# A nanobody against a Vibrio rotiferianus GGDEF domain

The nanobody covers a surface where β-strands, loops and a helix meet on a GGDEF domain-containing protein from Vibrio rotiferianus. Hydrophobic side chains lie among polar and charged ones across this patch.

Target sequence: MRNQASSMITGIDDFKAINDTYGHSAGDAILKEFAIRVKGHTRNTDIFSRFGGEEFILLIPNTFLATANKKAQKILQSISMEPFVIDGKVINVTSSIGVAEGNFNDNFNLDALISNADKALYSAKMNGKNRVEVYKL

Starting nanobody: QVQLVESGGGLVQAGGSLRLSCAASGSKFTILEMGWYRQAPGKQRELVATINMLGSTYYADSVKGRFTISRDNAKNTVYLQMNSLKPEDTAVYYCRHDVIVGLELYEYWGQGTQVTVSS

Backbone model:
């Protein structure tokens, strides 16, 4: 068994604007629904956690980058192609996702795995949002 | 296992300041996110502030500009500097950490520290 793992950090695009338009109560409901959709693409062995105000992290043991990228694309589609229905309102939401691959055996491996996914997320936001970016060495 | 200990609560007059601390102890853990929640009598526990392992912070609207979260990674300690305190800030304050131990995610909570703001 290889000790590769993949990570992704995902966030809701333009979440501040959503709150400004629909109110913080709607924003909270969107965060809950967003988390449900992401968790629906996870396995028991995956680590899924909130990672800031509107960001979530997914750590995927024993997973190569290509497989993690496919999962990230499915998550992206689940968010963008299925509208959020909050208090009878239809709200279209997109996400940006950063993906990285690493190794859990190194003392600092987890830090780099998370930091590299964050760098890829920043690139996804800068390159137009509503996209997956993969960190390459 | 990881243990969280809060300190720094107390009684303070409106307009005053308090600094809360939360020290995490244990072996071989990675803290993904550290945070403060509060619960007033008869109300649900609510998020106050968080800081993740990359240094990104989040604040509830009710405390923005008055509270500052910070960390000391060498001591595994998170701080909440609370300035311009109001009676509505009266609550039990809990620290909460999301922690990875042995490739598993754990949620740890402190026992809580009382903050009382008199008018």
């Amino acid at each position: 068994m290889r000790n590769q793992a993949s990570s992704m950090i995902t966030g809701i695009d333009d979440f501040k604007a959503i709150n400004d338009t629909y109110g913080h109560s709607a924003g909270d409901a969107i965060l809950k629904e967003f988390a449900i959709r992401v968790k629906g693409h996870t396995r028991n062995t995956d680590i899924f956690s909130r990672f800031g105000g509107e960001e979530f992290i997914l750590l995927i043991p024993n997973t190569f980058l290509a497989t993690a990228n496919k999962k990230a694309q499915k998550i992206l589609q689940s968010i963008s192609m299925e509208p959020f229905v909050i208090d009878g309102k239809v709200i279209n939401v997109t996400s940006s996702i950063g993906v990285a691959e690493g190794n859990f055996n190194d003392n600092f491996n987890l830090d780099a795995l998370i930091s590299n996914a964050d760098k890829a997320l920043y690139s996804a936001k800068m390159n137009g949002k509503n996209r997956v970016e993969v960190y390459k060495l | 296992q990881v243990q969280l200990v809060e300190s720094g609560g107390g009684l303070v007059q409106a307009g005053g300041s308090l600094r809360l601390s939360c020290a995490a102890s244990g072996s071989k853990f990675t803290i993904l996110e550290m945070g403060w929640y509060r619960q007033a009598p008869g109300k649900q526990r609510e998020l106050v502030a968080t800081i993740n392992m990359l240094g990104s912070t989040y604040y509830a609207d009710s405390v923005k500009g008055r509270f500052t979260i910070s960390r000391d990674n060498a001591k595994n300690t998170v701080y909440l500097q609370m300035n311009s305190l109001k009676p509505e800030d009266t609550a039990v304050y809990y620290c909460r950490h999301d922690v990875i131990v042995g490739l598993e995610l754990y949620e740890y909570w402190g026992q809580g520290t009382q903050v009382t703001v008199s008018s």

All structures are modelled, and every verdict on binding is a prediction drawn from them, not a measurement. Residues are numbered sequentially along each chain, not by an antibody scheme. Edits are always to the nanobody, and each design is built from and compared with the incumbent, the best design so far.

## 1. L32F, E33L and L54Y

In CDR1, L32 grazes target S49, F51, I57 and I114, and E33 hydrogen-bonds to the target's G52 backbone. CDR2's L54 rests on target F51, I114, S115 and D118. The design ranks far worse. It has no reliable pose, so crowding by the new rings is only a guess.

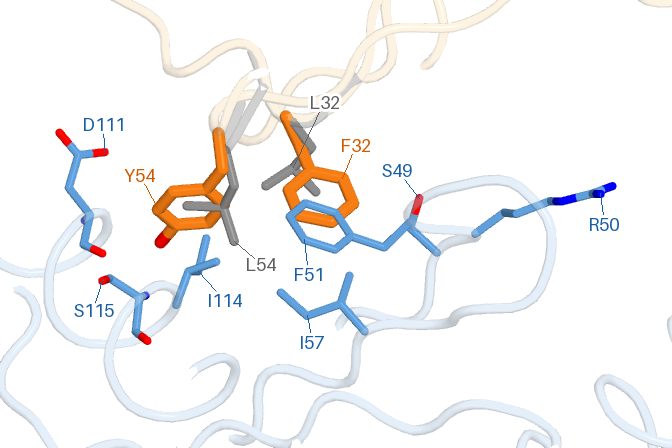
L54Y and L32F overlaid on the starting pose, with old side chains gray, new ones orange and target residues, including F51, I57 and I114, blue. Each close-up shows one of several predicted models, with close polar atoms joined by dashes; the text follows the consensus of the predictions, so the two can differ.

## 2. L32F, D98N and L105G

L32 lightly touches the patch around target F51. In CDR3, D98 hydrogen-bonds to target S49, and L105 lies against target I47 and S49. Together the edits are predicted to weaken binding greatly. The nanobody cannot be placed with confidence; glycine may loosen CDR3, but no edit can be singled out.

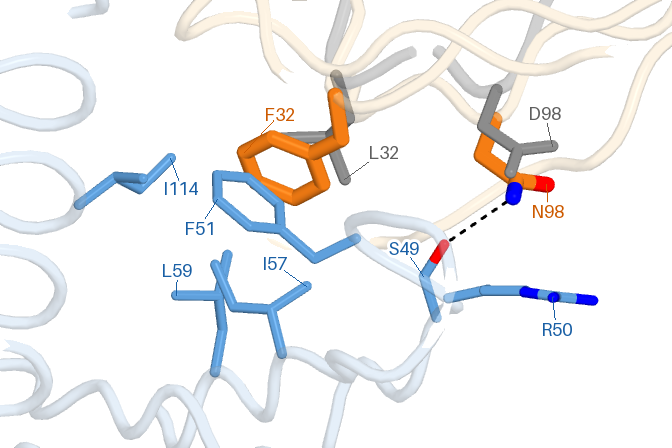
L32F and D98N near target S49, F51 and I57.

## 3. L54I and I100V

L54 sits between target F51 and the helix, while CDR3's I100 meets target I47 and L110. The modelled interaction gets weaker. V100 keeps its partners, but I54 loses target I114 and S115, and binder L105 leaves target S49. Both edits preserve hydrophobicity, suggesting that shape matters.

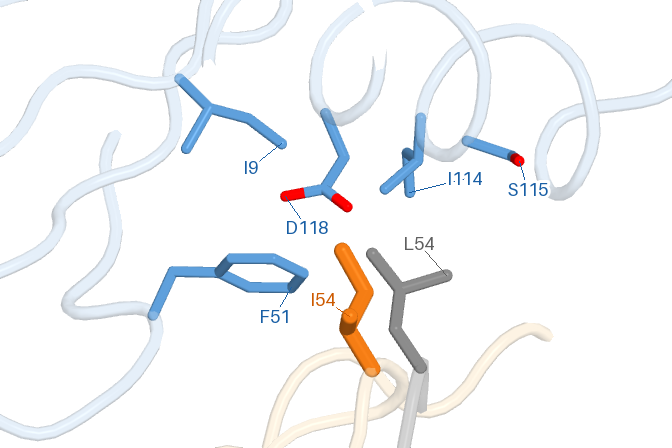
L54I beside target F51, I114, S115 and D118.

## 4. S56R, Y58D and L103W

In CDR2, S56 has no lasting contact and Y58 leans on target G53; CDR3's L103 touches target F104. This design ranks better and becomes the incumbent.

R56 forms salt bridges with target E55 and D118, while W103 spreads over target A5, I47, L59, I60, P61 and F104. D58 has no steady partner, binder E33 loses its hydrogen bond, and D98 and L105 release target S49. Charge pairing and broader hydrophobic burial probably outweigh these losses, though each edit's share is unresolved here.

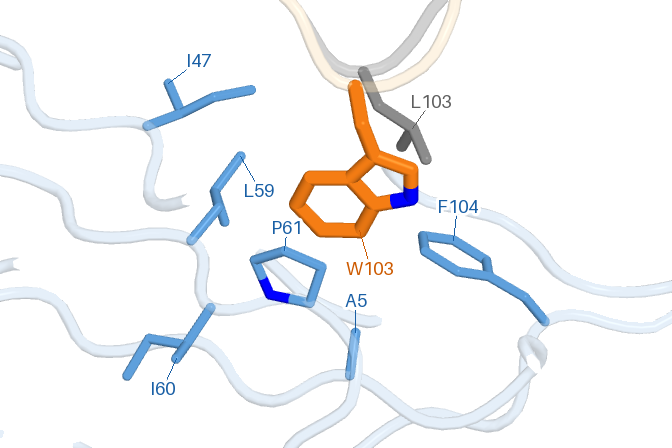
L103W among target A5, I47, L59, I60, P61 and F104.

## 5. T30I and R56A

CDR1's T30 contacts target L110, and R56 pairs with target E55 and D118. Replacing both is expected to hurt. I30 still meets L110, whereas A56 reaches nothing consistently. The missing salt bridges are the likelier cause, although T30I may contribute.

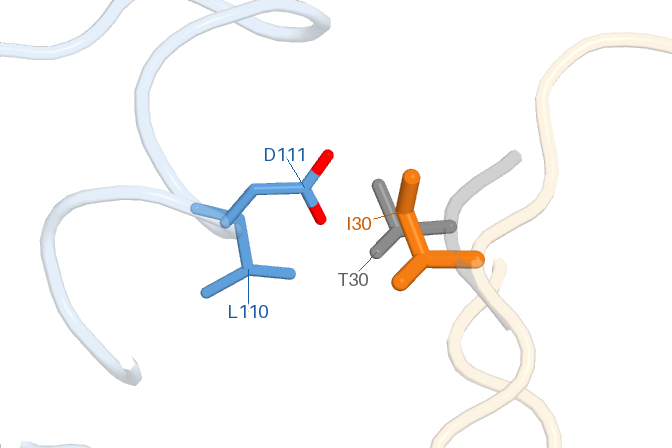
T30I next to target L110 and D111.

## 6. W103M

W103 covers the hydrophobic patch around target I47, L59 and P61. Methionine is predicted to be tolerated, ranking about level, and the incumbent keeps tryptophan. M103 touches target P61, F104 and F108, so its flexible nonpolar chain may compensate by finding different packing.

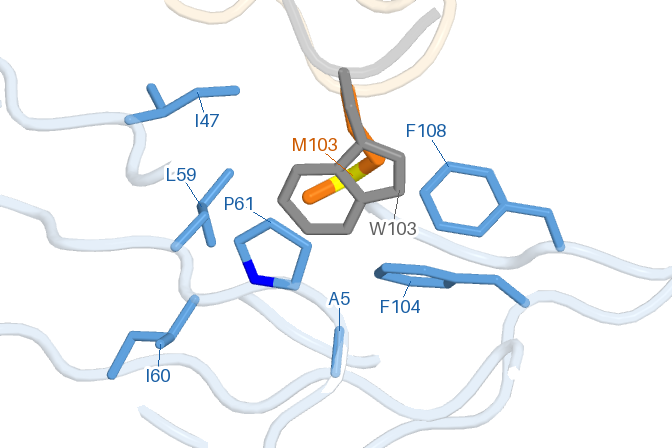
W103M with target I47, P61, F104 and F108.

## 7. L32N

In the incumbent, L32 nestles against target F51 and I57. This single edit is predicted to be severely damaging. No trustworthy pose emerges. Asparagine is close to leucine in size, so the likely cost is placing a polar amide against nonpolar side chains.

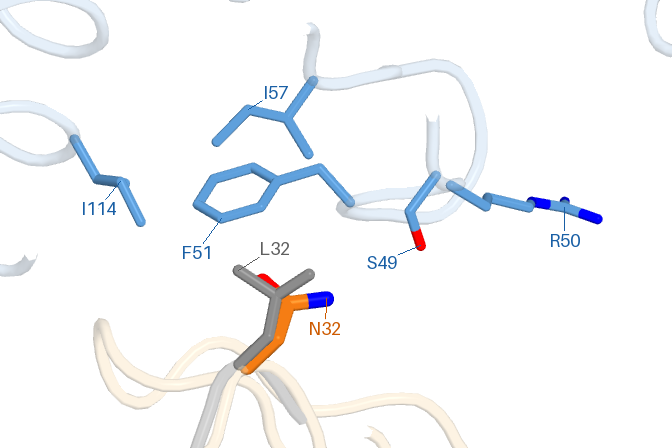
L32N facing target F51, I57 and I114.

## 8. L32I, R56F and L105F

L32 contacts target F51 and I57, R56 bridges target E55 and D118, and L105 touches target I47. The combination ranks far worse. Its placement is uncertain, leaving lost charge, altered branching and added bulk all possible causes.

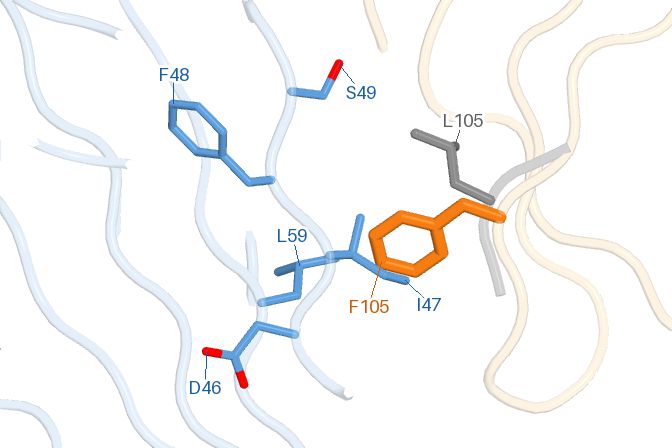
L105F overlaid on the incumbent's pose near target I47, F48 and S49.

## 9. L54F, R56N and W103Y

L54 lies on target F51, I114 and D118, R56 engages the target's acidic pair, and W103 covers the patch around target L59. Predicted binding weakens sharply. Asparagine cannot form salt bridges, but without a dependable pose its effect cannot be separated from those of the new rings.

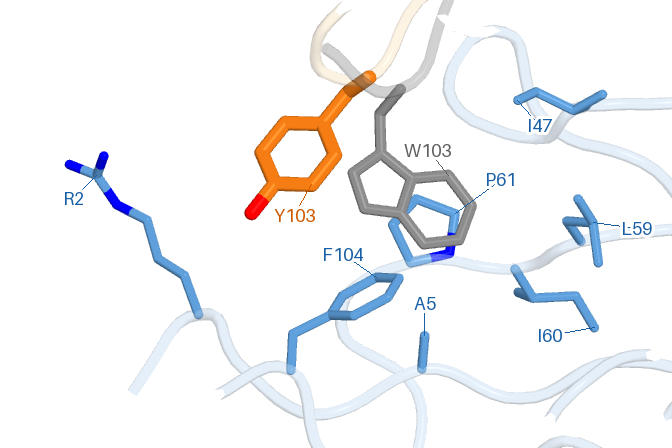
W103Y overlaid on the incumbent's pose near target L59, P61 and F104.

## 10. W103A

W103 spans the target surface from A5 and I47 to P61 and F104. With alanine, the modelled interaction gets weaker. A103 only brushes target I47 and F108. Given that methionine is tolerated, this position seems to need nonpolar bulk more than aromaticity.

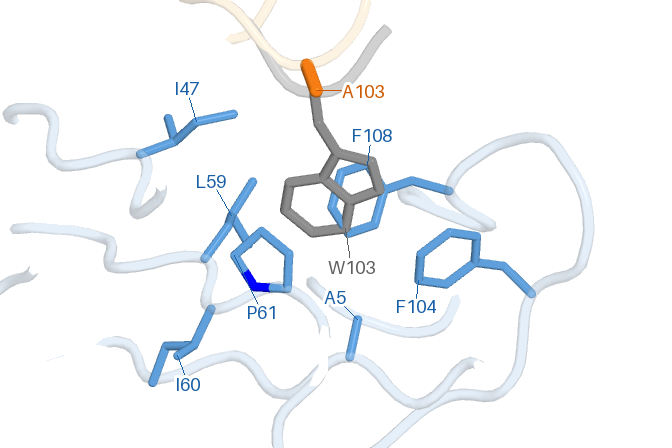
W103A with target I47, L59, F104 and F108.

## 11. D98T and I100Y

D98 has no regular partner in the incumbent, and I100 sits against target I47 and L110. These edits are expected to hurt badly. T98 remains out of contact, while Y100 keeps both partners and adds target L59. The contacts do not explain the drop.

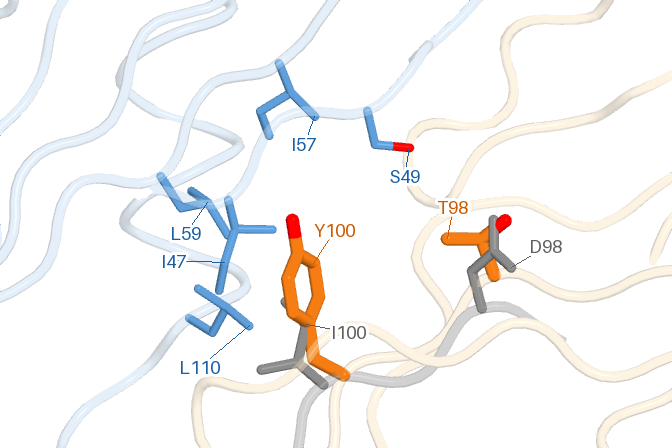
I100Y and D98T near target I47, S49, L59 and L110.

## 12. I100F

I100, which meets target I47 and L110, now changes alone. The design ranks worse. Like tyrosine, phenylalanine retains those contacts and reaches target L59. A ring may simply fit this space less comfortably than isoleucine, despite touching more.

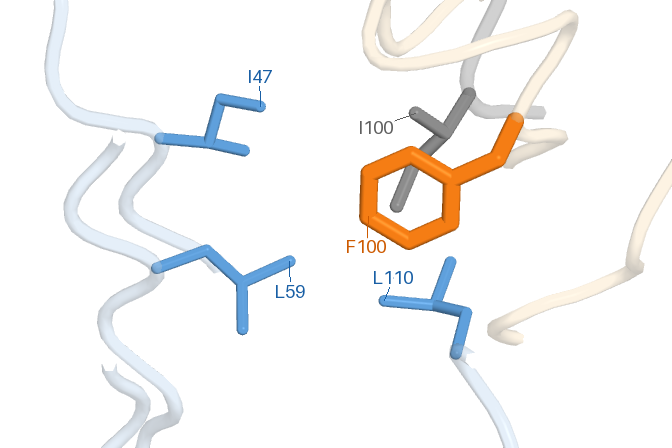
I100F beside target I47, L59 and L110.

## 13. T30S, M53H and W103S

T30 touches target L110, CDR2's M53 lies on target F51, D111 and I114, and W103 covers its hydrophobic patch. The set is predicted to be highly damaging. No convincing pose results. Losing bulk at 103 plausibly contributes, as with alanine, but the other edits also reduce nonpolar surface.

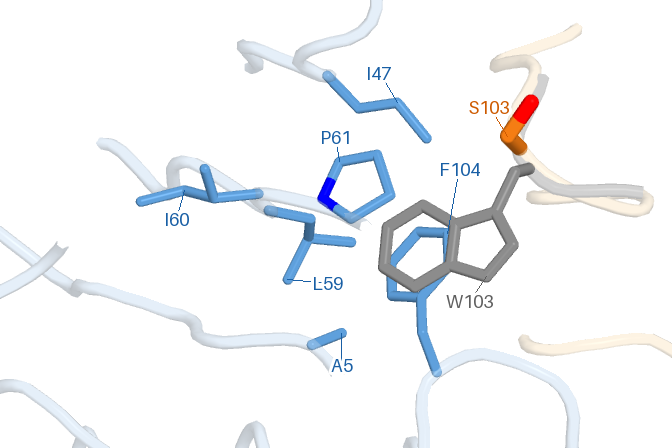
W103S among target I47, L59, P61 and F104.

## 14. M53L

M53 rests against target F51, D111 and I114. Leucine is predicted to strengthen binding, and this design becomes the incumbent.

L53 keeps the same partners. Elsewhere, binder F29 gains a backbone-to-backbone hydrogen bond with target N107, T30 bonds to the target's L110 backbone, and I100 reaches target F108. The branched, less flexible leucine may seat the nanobody more snugly against the helix.

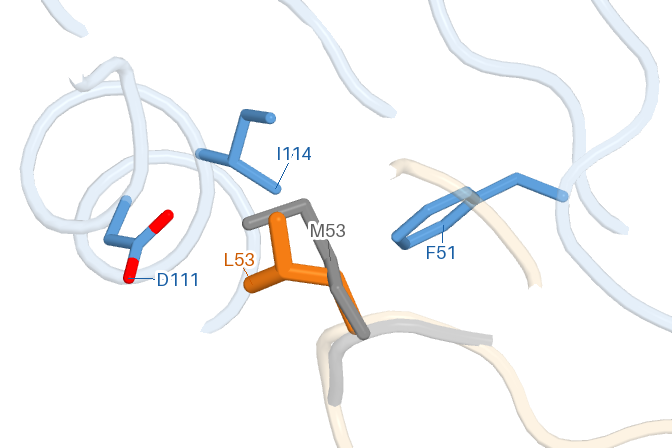
M53L against target F51, D111 and I114.

## 15. L54Y

L54 contacts target F51, I114, S115 and D118. The modelled interaction gets much weaker with tyrosine. Y54 trades packing against target S115 for a hydrogen bond to its backbone, while binder F29 and T30 lose their bonds to the target backbone at N107, F108 and L110. The ring may be too large, shifting the nanobody on the helix.

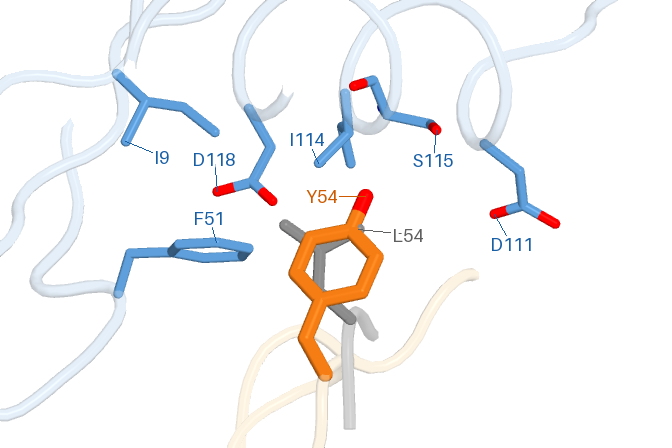
L54Y alongside target F51, I114, S115 and D118.

## 16. L54D and I100L

L54 lies between target F51 and the helix, and I100 touches target I47, F108 and L110. The pair ranks far worse. There is no reliable pose to inspect. Aspartate would put negative charge beside target D118 and hydrophobic side chains, a plausible penalty, though I100L may share the blame.

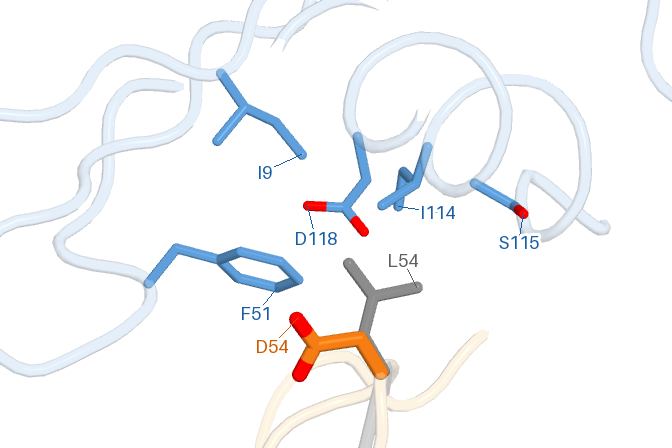
L54D overlaid on the incumbent's pose near target F51, I114 and D118.

## 17. E33V and M34K

Neither E33 nor M34 in CDR1 holds a steady target contact in the incumbent. The edits are predicted to be advantageous, and both are kept.

V33 now packs against target F51, while K34 makes no lasting contact. A small hydrophobe may suit that ring better than glutamate does, but neither edit is tested alone. The hydrogen bonds from binder F29 and T30 to the target backbone disappear, suggesting that they are dispensable.

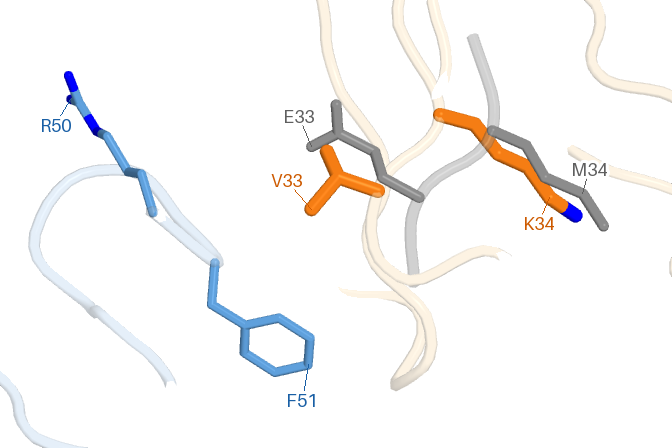
E33V and M34K near target R50 and F51.

## What the target wants

Design 17 is the best overall, carrying E33V, M34K, M53L, S56R, Y58D and L103W. It ranks far better than the start, with a confidently predicted interface.

Final nanobody: QVQLVESGGGLVQAGGSLRLSCAASGSKFTILVKGWYRQAPGKQRELVATINLLGRTDYADSVKGRFTISRDNAKNTVYLQMNSLKPEDTAVYYCRHDVIVGWELYEYWGQGTQVTVSS

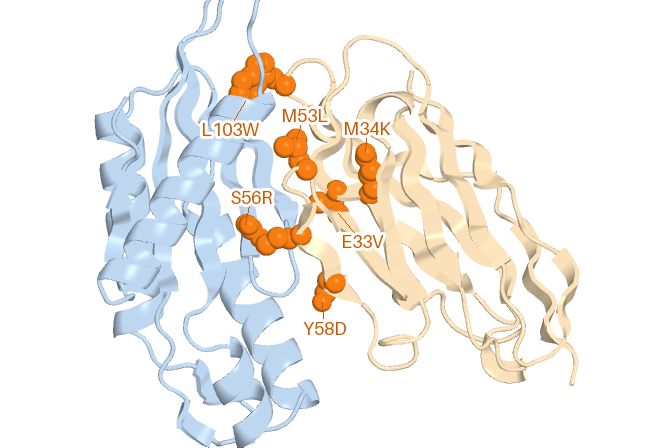
The final complex, with the target pale blue, the nanobody pale orange and side chains that differ from the start as orange spheres.

The predictions favor aliphatic side chains around target F51 and the adjoining helix: leucine at binder positions 32, 53 and 54, accompanied by V33 and by N52, which hydrogen-bonds to the F51 backbone. Nearby, they favor arginine at 56, opposite target E55 and D118. In CDR3, they favor isoleucine at 100 against target I47 and L110, and a large nonpolar residue, tryptophan or methionine, at 103. Binder K34 and D58 arrive only alongside other edits, so their own value is unknown.

The models argue against a polar amide at 32, aromatic rings at 54 or 100, and a small residue at 103. Negative charge at 54 and loss of the positive charge at 56 also look unfavorable, though that evidence comes only from combined edits.